A tyrosine on a helix near the end of the target chain offers a binder a broad aromatic ring, set among lysines and glutamines. The target is a YgiT-type zinc finger protein from Desulfobacterales, and the design facing it is a helical minibinder of 94 residues.

Target sequence: MNCIFCQSEINDDDILKDGIDARVAGEKTFPLEYNCPECIHVWVTESCAGRFPLDPFFQDPERRITLSRCIRKLCEQNHDNRLQGPLSLQKLSYLWMKK

Starting binder: SKKEARKEARKIIKKIEKALKEGRKLSRKLRKLEAQGKEDSKEYIALTNQMMNTLDVVANLINELKYLGEKAGIYGEFAPAVARAKIGLYRLLQ

Modelled complex:
Amino acid sequence: MNCIFCQSEINDDDILKDGIDARVAGEKTFPLEYNCPECIHVWVTESCAGRFPLDPFFQDPERRITLSRCIRKLCEQNHDNRLQGPLSLQKLSYLWMKK
Amino acid sequence: SKKEARKEARKIIKKIEKALKEGRKLSRKLRKLEAQGKEDSKEYIALTNQMMNTLDVVANLINELKYLGEKAGIYGEFAPAVARAKIGLYRLLQ
């Protein structure tokens, strides 16, 4: 798969939660989480995973790359280089406004 | 019942107002640290995470209020409160 922000190729071994756990009998919500060479760590809510790729404002690749830099910086500020929890659309909007 | 929905709606609206007030407090603290050039500080990082969590709390409560109104068939009674809450949420993003 490709990163929803920077479009880097994401190998299967880097997918921690694939967001497609519908095979687990009616899973209603499942976050998308993976390691990314540019973003370091991507972790988004199920709602964000479904809505972000369709968001007209973030269809612009340059805006997605800007968010990628924000996410990378947020990871680097943590000791484990991980996000502390899943990002929602509201959290992404906040990061965009503070870019 | 509609009576129960109105009672629950008042509780949700109070929670929204409390969360928006907390968000405004966090915004002031964040802007102060930004003016001091402390965007890399541990305090700024912690407050950023708290703000992001607060934004999710407000968004989720708005959706609860909308659902409650739709389910009880009285959404129109809650619509002004939903609109005010969305404006408050938008202002936190600016």

Every effect reported here rests on how a predicted interface is rated, so structures and outcomes alike are computed, not measured.

At the start, the binder's second helix makes most of the contacts. Its M51, M52 and L55 gather around that tyrosine, target Y94, joined by L93 from the third helix. Binder N53 and D56 engage target K91, binder I45 and N49 meet target Q77 and Q84 respectively, and binder E34 pairs with target K98. Each round makes one or more swaps in the best binder so far, called the reference, and is judged against it.

What does L55M do in the binder's second helix?

It is predicted to weaken binding. Binder L55 rests against target Y94, and with methionine there the complex has no reliable predicted arrangement. Both side chains are hydrophobic, so the branched shape of leucine may suit the ring better than a flexible, unbranched chain.

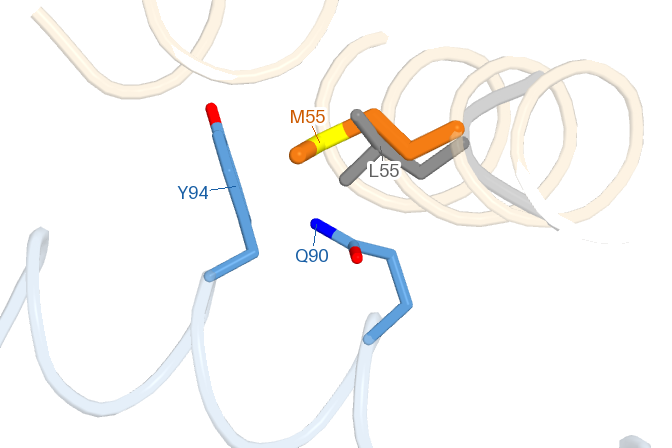
Binder swap L55M beside target Q90 and Y94, with the old side chain gray, the new one orange and target residues blue. In every panel, a dashed line is a polar contact in that particular model; the text goes by what most predictions agree on, which may be fewer bonds.

How do I45V and D56L, both in the second helix, fare together?

The pair underperforms in silico. In the reference, binder I45 lies against target Q77, while binder D56 makes a hydrogen bond to target S88 and a salt bridge to target K91. Valine shortens the first side chain, and leucine can form neither polar link. The variant cannot be placed with confidence, and this round does not separate the swaps.

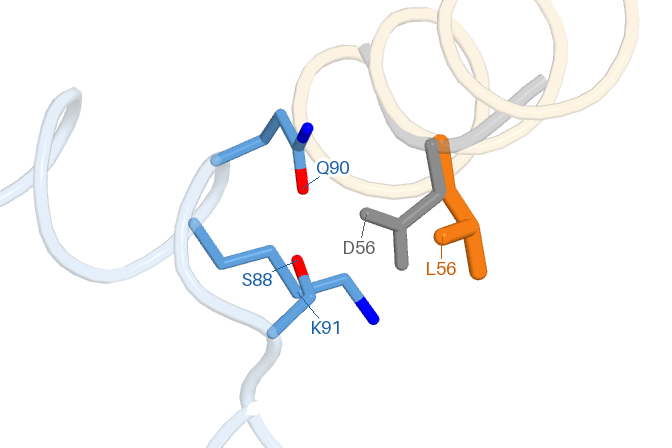
D56L laid onto the reference pose, with target S88, Q90 and K91.

What follows from L92K in the third helix?

Predicted binding is essentially unchanged, and the reference stays. Binder L92 only grazes target Y94, and the lysine makes no lasting contact with the target. A position at the margin of the interface can apparently take a charge at little cost.

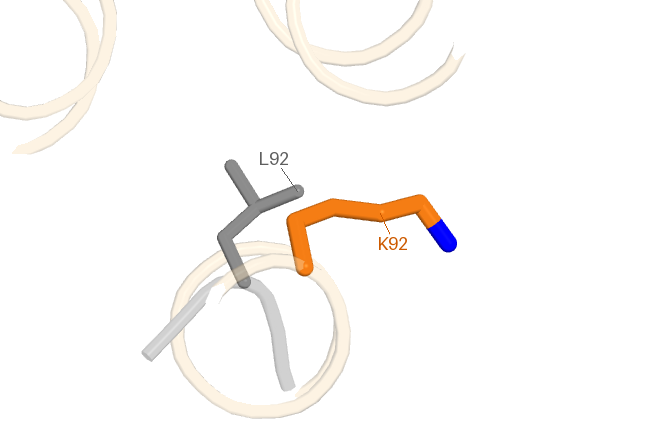
L92K, with no target residue near enough to be drawn.

And what about D56L alone?

It is predicted to weaken binding greatly, and no dependable pose emerges. Leucine is close to aspartate in size and branching but has no carboxylate for target S88 and K91, which suggests that polar chemistry is what counts here. The earlier pairing with I45V loses less, for reasons the contacts do not reveal.

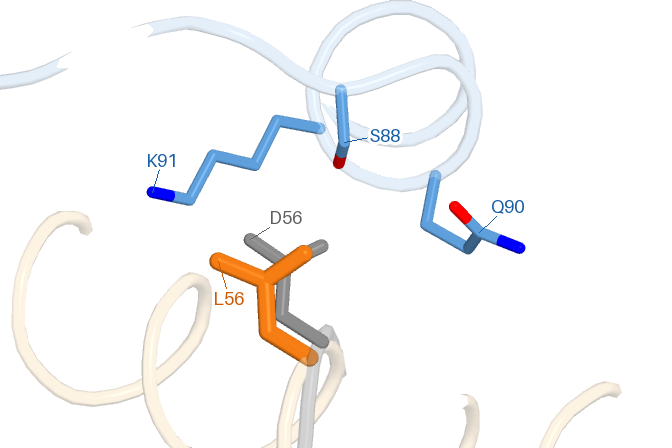
D56L superimposed on the reference pose, next to target S88, Q90 and K91.

What happens when L55F puts an aromatic ring on the second helix?

The design underperforms by a wide margin in silico. Phenylalanine could in principle stack with target Y94, but the binder is left without a well-defined position. The space that leucine fills beside the tyrosine may not accommodate a larger, rigid ring.

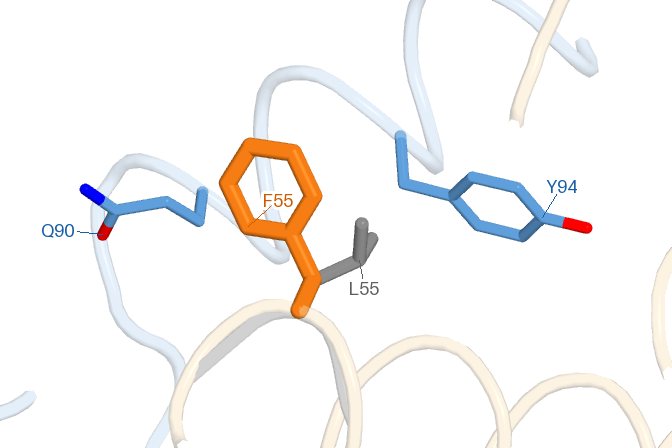
L55F laid onto the reference pose, with target Q90 and Y94.

How does the second helix take M51I together with A59D?

The combination is predicted to weaken binding, and its docking is uncertain. Binder M51 normally leans on target Y94, and binder A59 just brushes target Q90. Isoleucine branches close to the backbone and may fit the ring less well, while aspartate adds charge where there was only a methyl group. Either could be responsible.

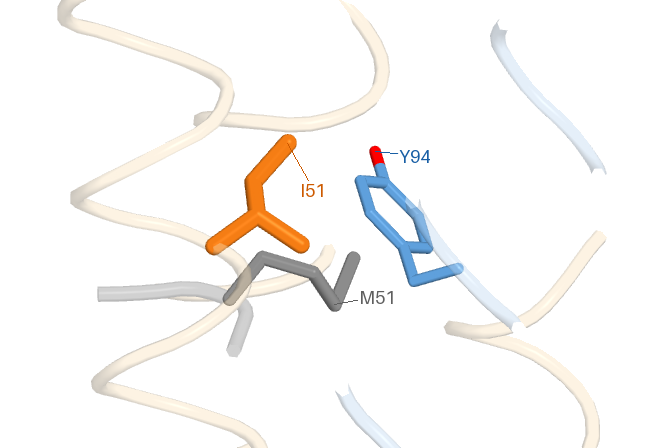
M51I beside target Y94.

What comes of L93Q, near the end of the third helix?

It is predicted to strengthen binding, and this design becomes the reference. Like the leucine, binder Q93 sits against target Y94, but its amide also forms a hydrogen bond to target Q90. Binder L55 gains a contact with that same glutamine. The likely advantage is a side chain that keeps its packing while offering a polar tip to a polar neighbor.

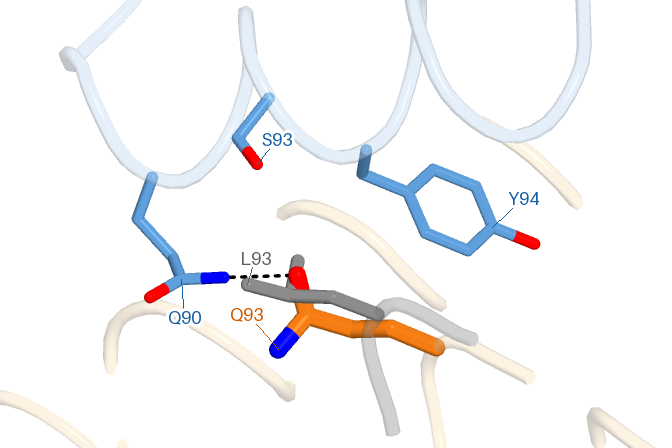
L93Q with target Q90, S93 and Y94.

What do the adjacent swaps L55K and D56F do?

They underperform severely in silico, leaving no trustworthy pose. Lysine brings a charge to the place where binder L55 meets target Q90 and Y94. Phenylalanine removes the carboxylate that links binder D56 to target S88 and K91. Both changes are plausibly costly, though their shares are unknown.

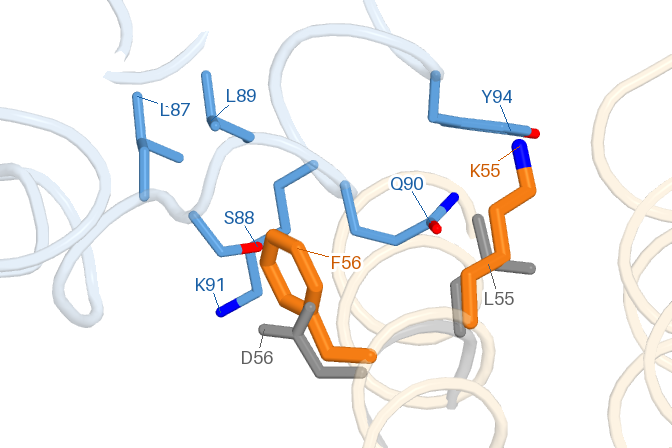
L55K and D56F laid onto the reference pose, with target L87, S88, L89, Q90, K91 and Y94.

What is the effect of M52L, midway along the second helix?

It is predicted to weaken binding sharply. Binder M52 nestles among target K91, Y94 and L95, and the leucine variant finds no convincing placement. Methionine is longer and more flexible, so it may fit between these side chains in a way that leucine cannot.

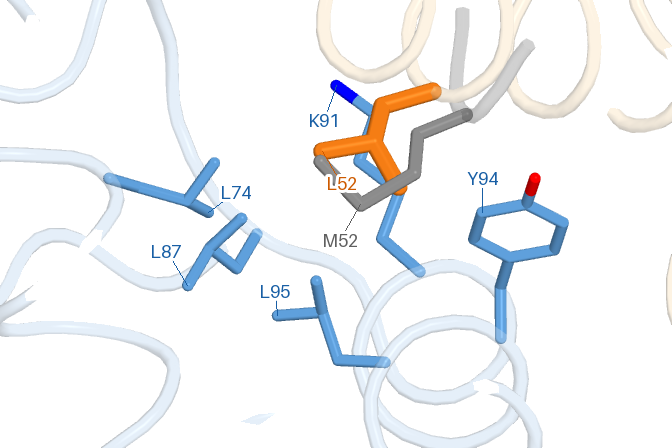
M52L among target L74, L87, K91, Y94 and L95.

How does D40E, in the loop before the second helix, compare?

It underperforms heavily in silico. Binder D40 forms a salt bridge with target K73, and so does the glutamate, which carries the same charge on a chain one carbon longer. The contacts do not explain the loss.

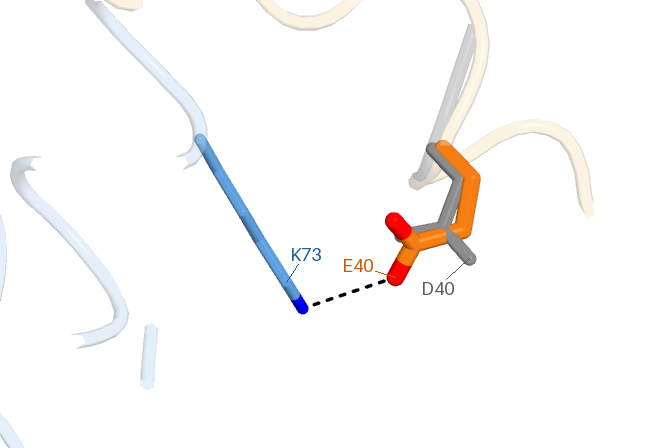
D40E beside target K73.

What about A46E in the second helix, combined with Q93I in the third?

This design outperforms the reference in silico, and both swaps are carried forward. Binder position 46 has no persistent target contact as either alanine or glutamate. Binder I93 gives up the glutamine's contacts with target Q90 and Y94 and settles against target S93, while binder D56 gains a hydrogen bond to target Q90. That new bond may compensate for the lost one, but neither swap can be credited alone.

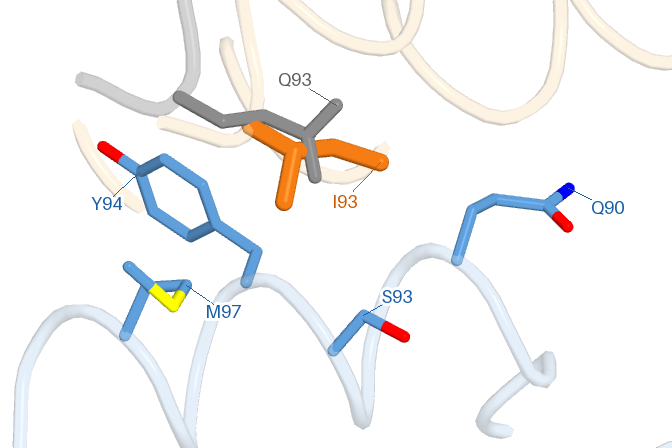
Q93I with target Q90, S93, Y94 and M97.

What results from D40G in the loop plus M51K in the second helix?

Together they are predicted to weaken binding greatly, and the binder's placement becomes unclear. Glycine cannot form the salt bridge to target K73 and may loosen the loop. Lysine puts a charge where binder M51 offers a nonpolar surface to target Y94. The loss could come from either or both.

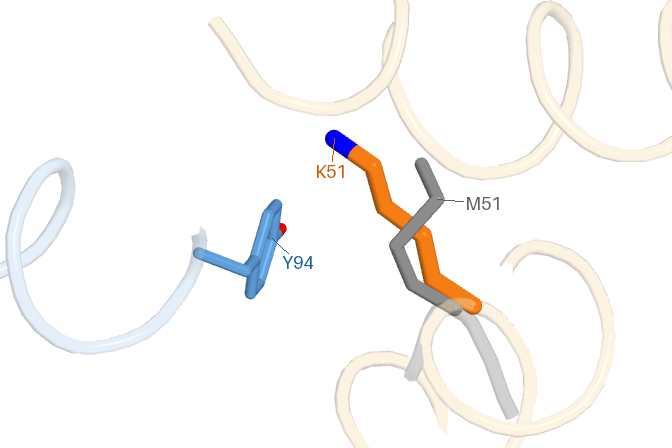
M51K superimposed on the reference pose, beside target Y94.

How does M52L behave now that the binder carries E46 and I93?

Again it underperforms by a large margin in silico, this time with a pose to inspect. Binder L52 still meets target K91, Y94 and L95, but misses target L74, which methionine reaches in this reference. Hydrogen bonds from binder N53 to target K91 and from binder D56 to target S88 vanish, as does the contact of binder L55 with target Q90. New contacts from binder E39 and I45 to target K73, and from binder N49 to target Q84, apparently do not make up the difference.

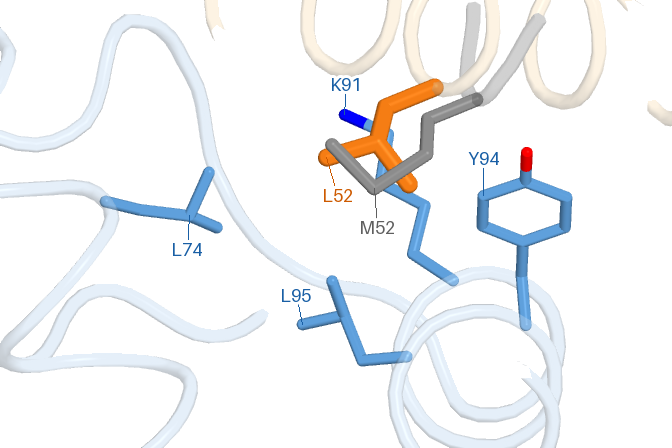
M52L with target L74, K91, Y94 and L95.

What does I93V change in the third helix?

It is predicted to weaken binding drastically. Binder I93 rests on target S93, and with one carbon fewer the complex has no secure arrangement. Valine is shorter than leucine, glutamine and isoleucine, all of which touch the target from here, so reach may be the issue.

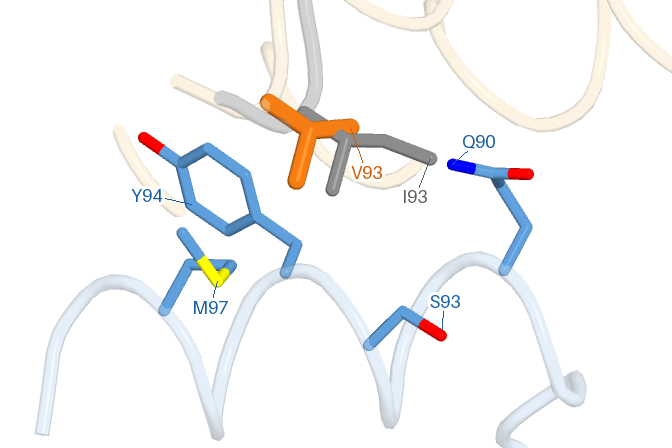
I93V near target Q90, S93, Y94 and M97.

What happens with Q94N, at the binder's C-terminus?

It is predicted to strengthen binding and is kept in the reference. Binder Q94 only skims target M97, whereas N94 lies firmly against it. Asparagine keeps the amide on a shorter, less mobile chain, which may settle more readily beside the methionine.

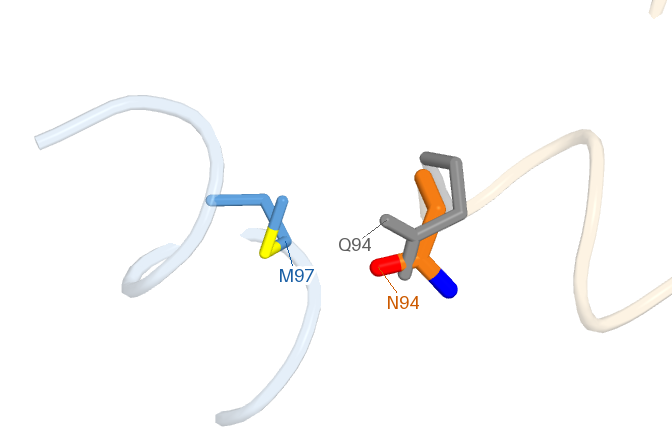
Q94N beside target M97.

How does L55S fare in the second helix?

It underperforms badly in silico, with no reliable pose. Small, polar serine offers little of the surface that binder L55 presents to target Q90 and Y94. Since methionine and phenylalanine also lose here, the position seems to depend on shape as well as hydrophobicity.

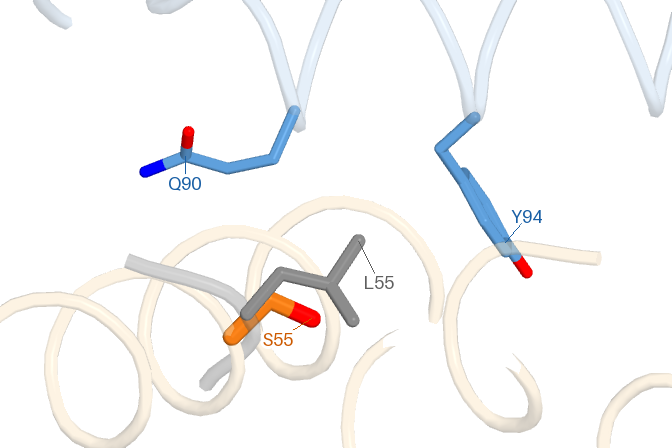
L55S laid onto the reference pose, with target Q90 and Y94.

And what does M52L do with binder N94 in place?

It is predicted to weaken binding, though less steeply than before. Leucine again keeps target K91, Y94 and L95 but loses target L74. Binder N53 drops its hydrogen bond to target K91, and binder L55 and D56 both let go of target Q90. Binder N49 gains a hydrogen bond to target N78 and packing with target Q84, and binder I93 meets target Q90. The pattern suggests that leucine shifts how the helix sits.

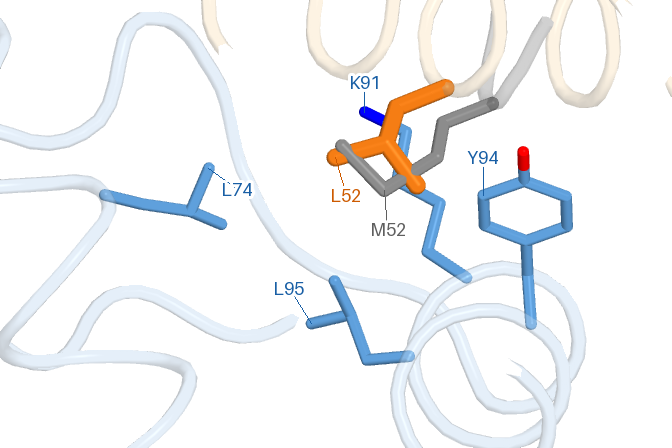
M52L surrounded by target L74, K91, Y94 and L95.

Which design stands at the end?

The best is the reference from the Q94N round, which differs from the start by A46E, L93I and Q94N. It far outperforms the starting binder in silico, and its interface is predicted with confidence.

Final binder: SKKEARKEARKIIKKIEKALKEGRKLSRKLRKLEAQGKEDSKEYIELTNQMMNTLDVVANLINELKYLGEKAGIYGEFAPAVARAKIGLYRLIN

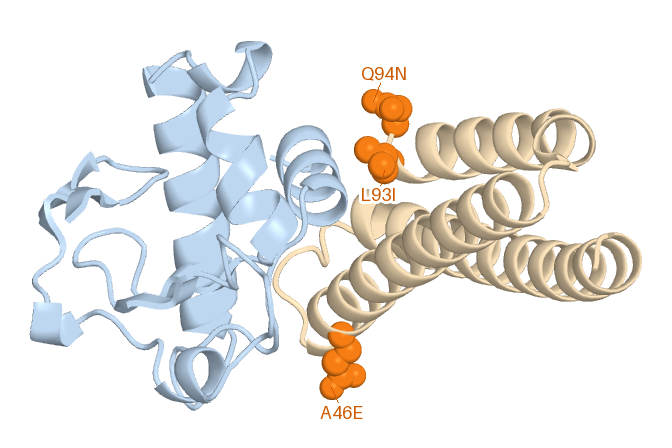
The whole final complex, with the target pale blue, the binder pale orange and the side chains that differ from the start as orange spheres.

So what does this target want from a binder?

The predictions favor a second helix that surrounds target Y94 with well-fitted nonpolar side chains. That means methionine at binder position 52, reaching to target L74, and leucine at 55, against target Q90 and Y94. Methionine at binder position 51 also looks worth keeping, although it is only changed in paired swaps. Beside this patch, they favor aspartate at binder position 56 for its polar links to target S88, Q90 and K91. Binder E34, I45, N49, N53 and A59 supply the surrounding contacts.

The modelled gains all involve the binder's C-terminal end. Glutamine is favored over leucine at 93, isoleucine there does better still when accompanied by E46, and asparagine is favored at 94, against target M97. In the binder, the predictions argue against leucine at 52 or 56, methionine, phenylalanine or serine at 55, valine at 93 and glutamate at 40. Several of those swaps look conservative, so similar chemistry is no guarantee of similar predicted binding at this site.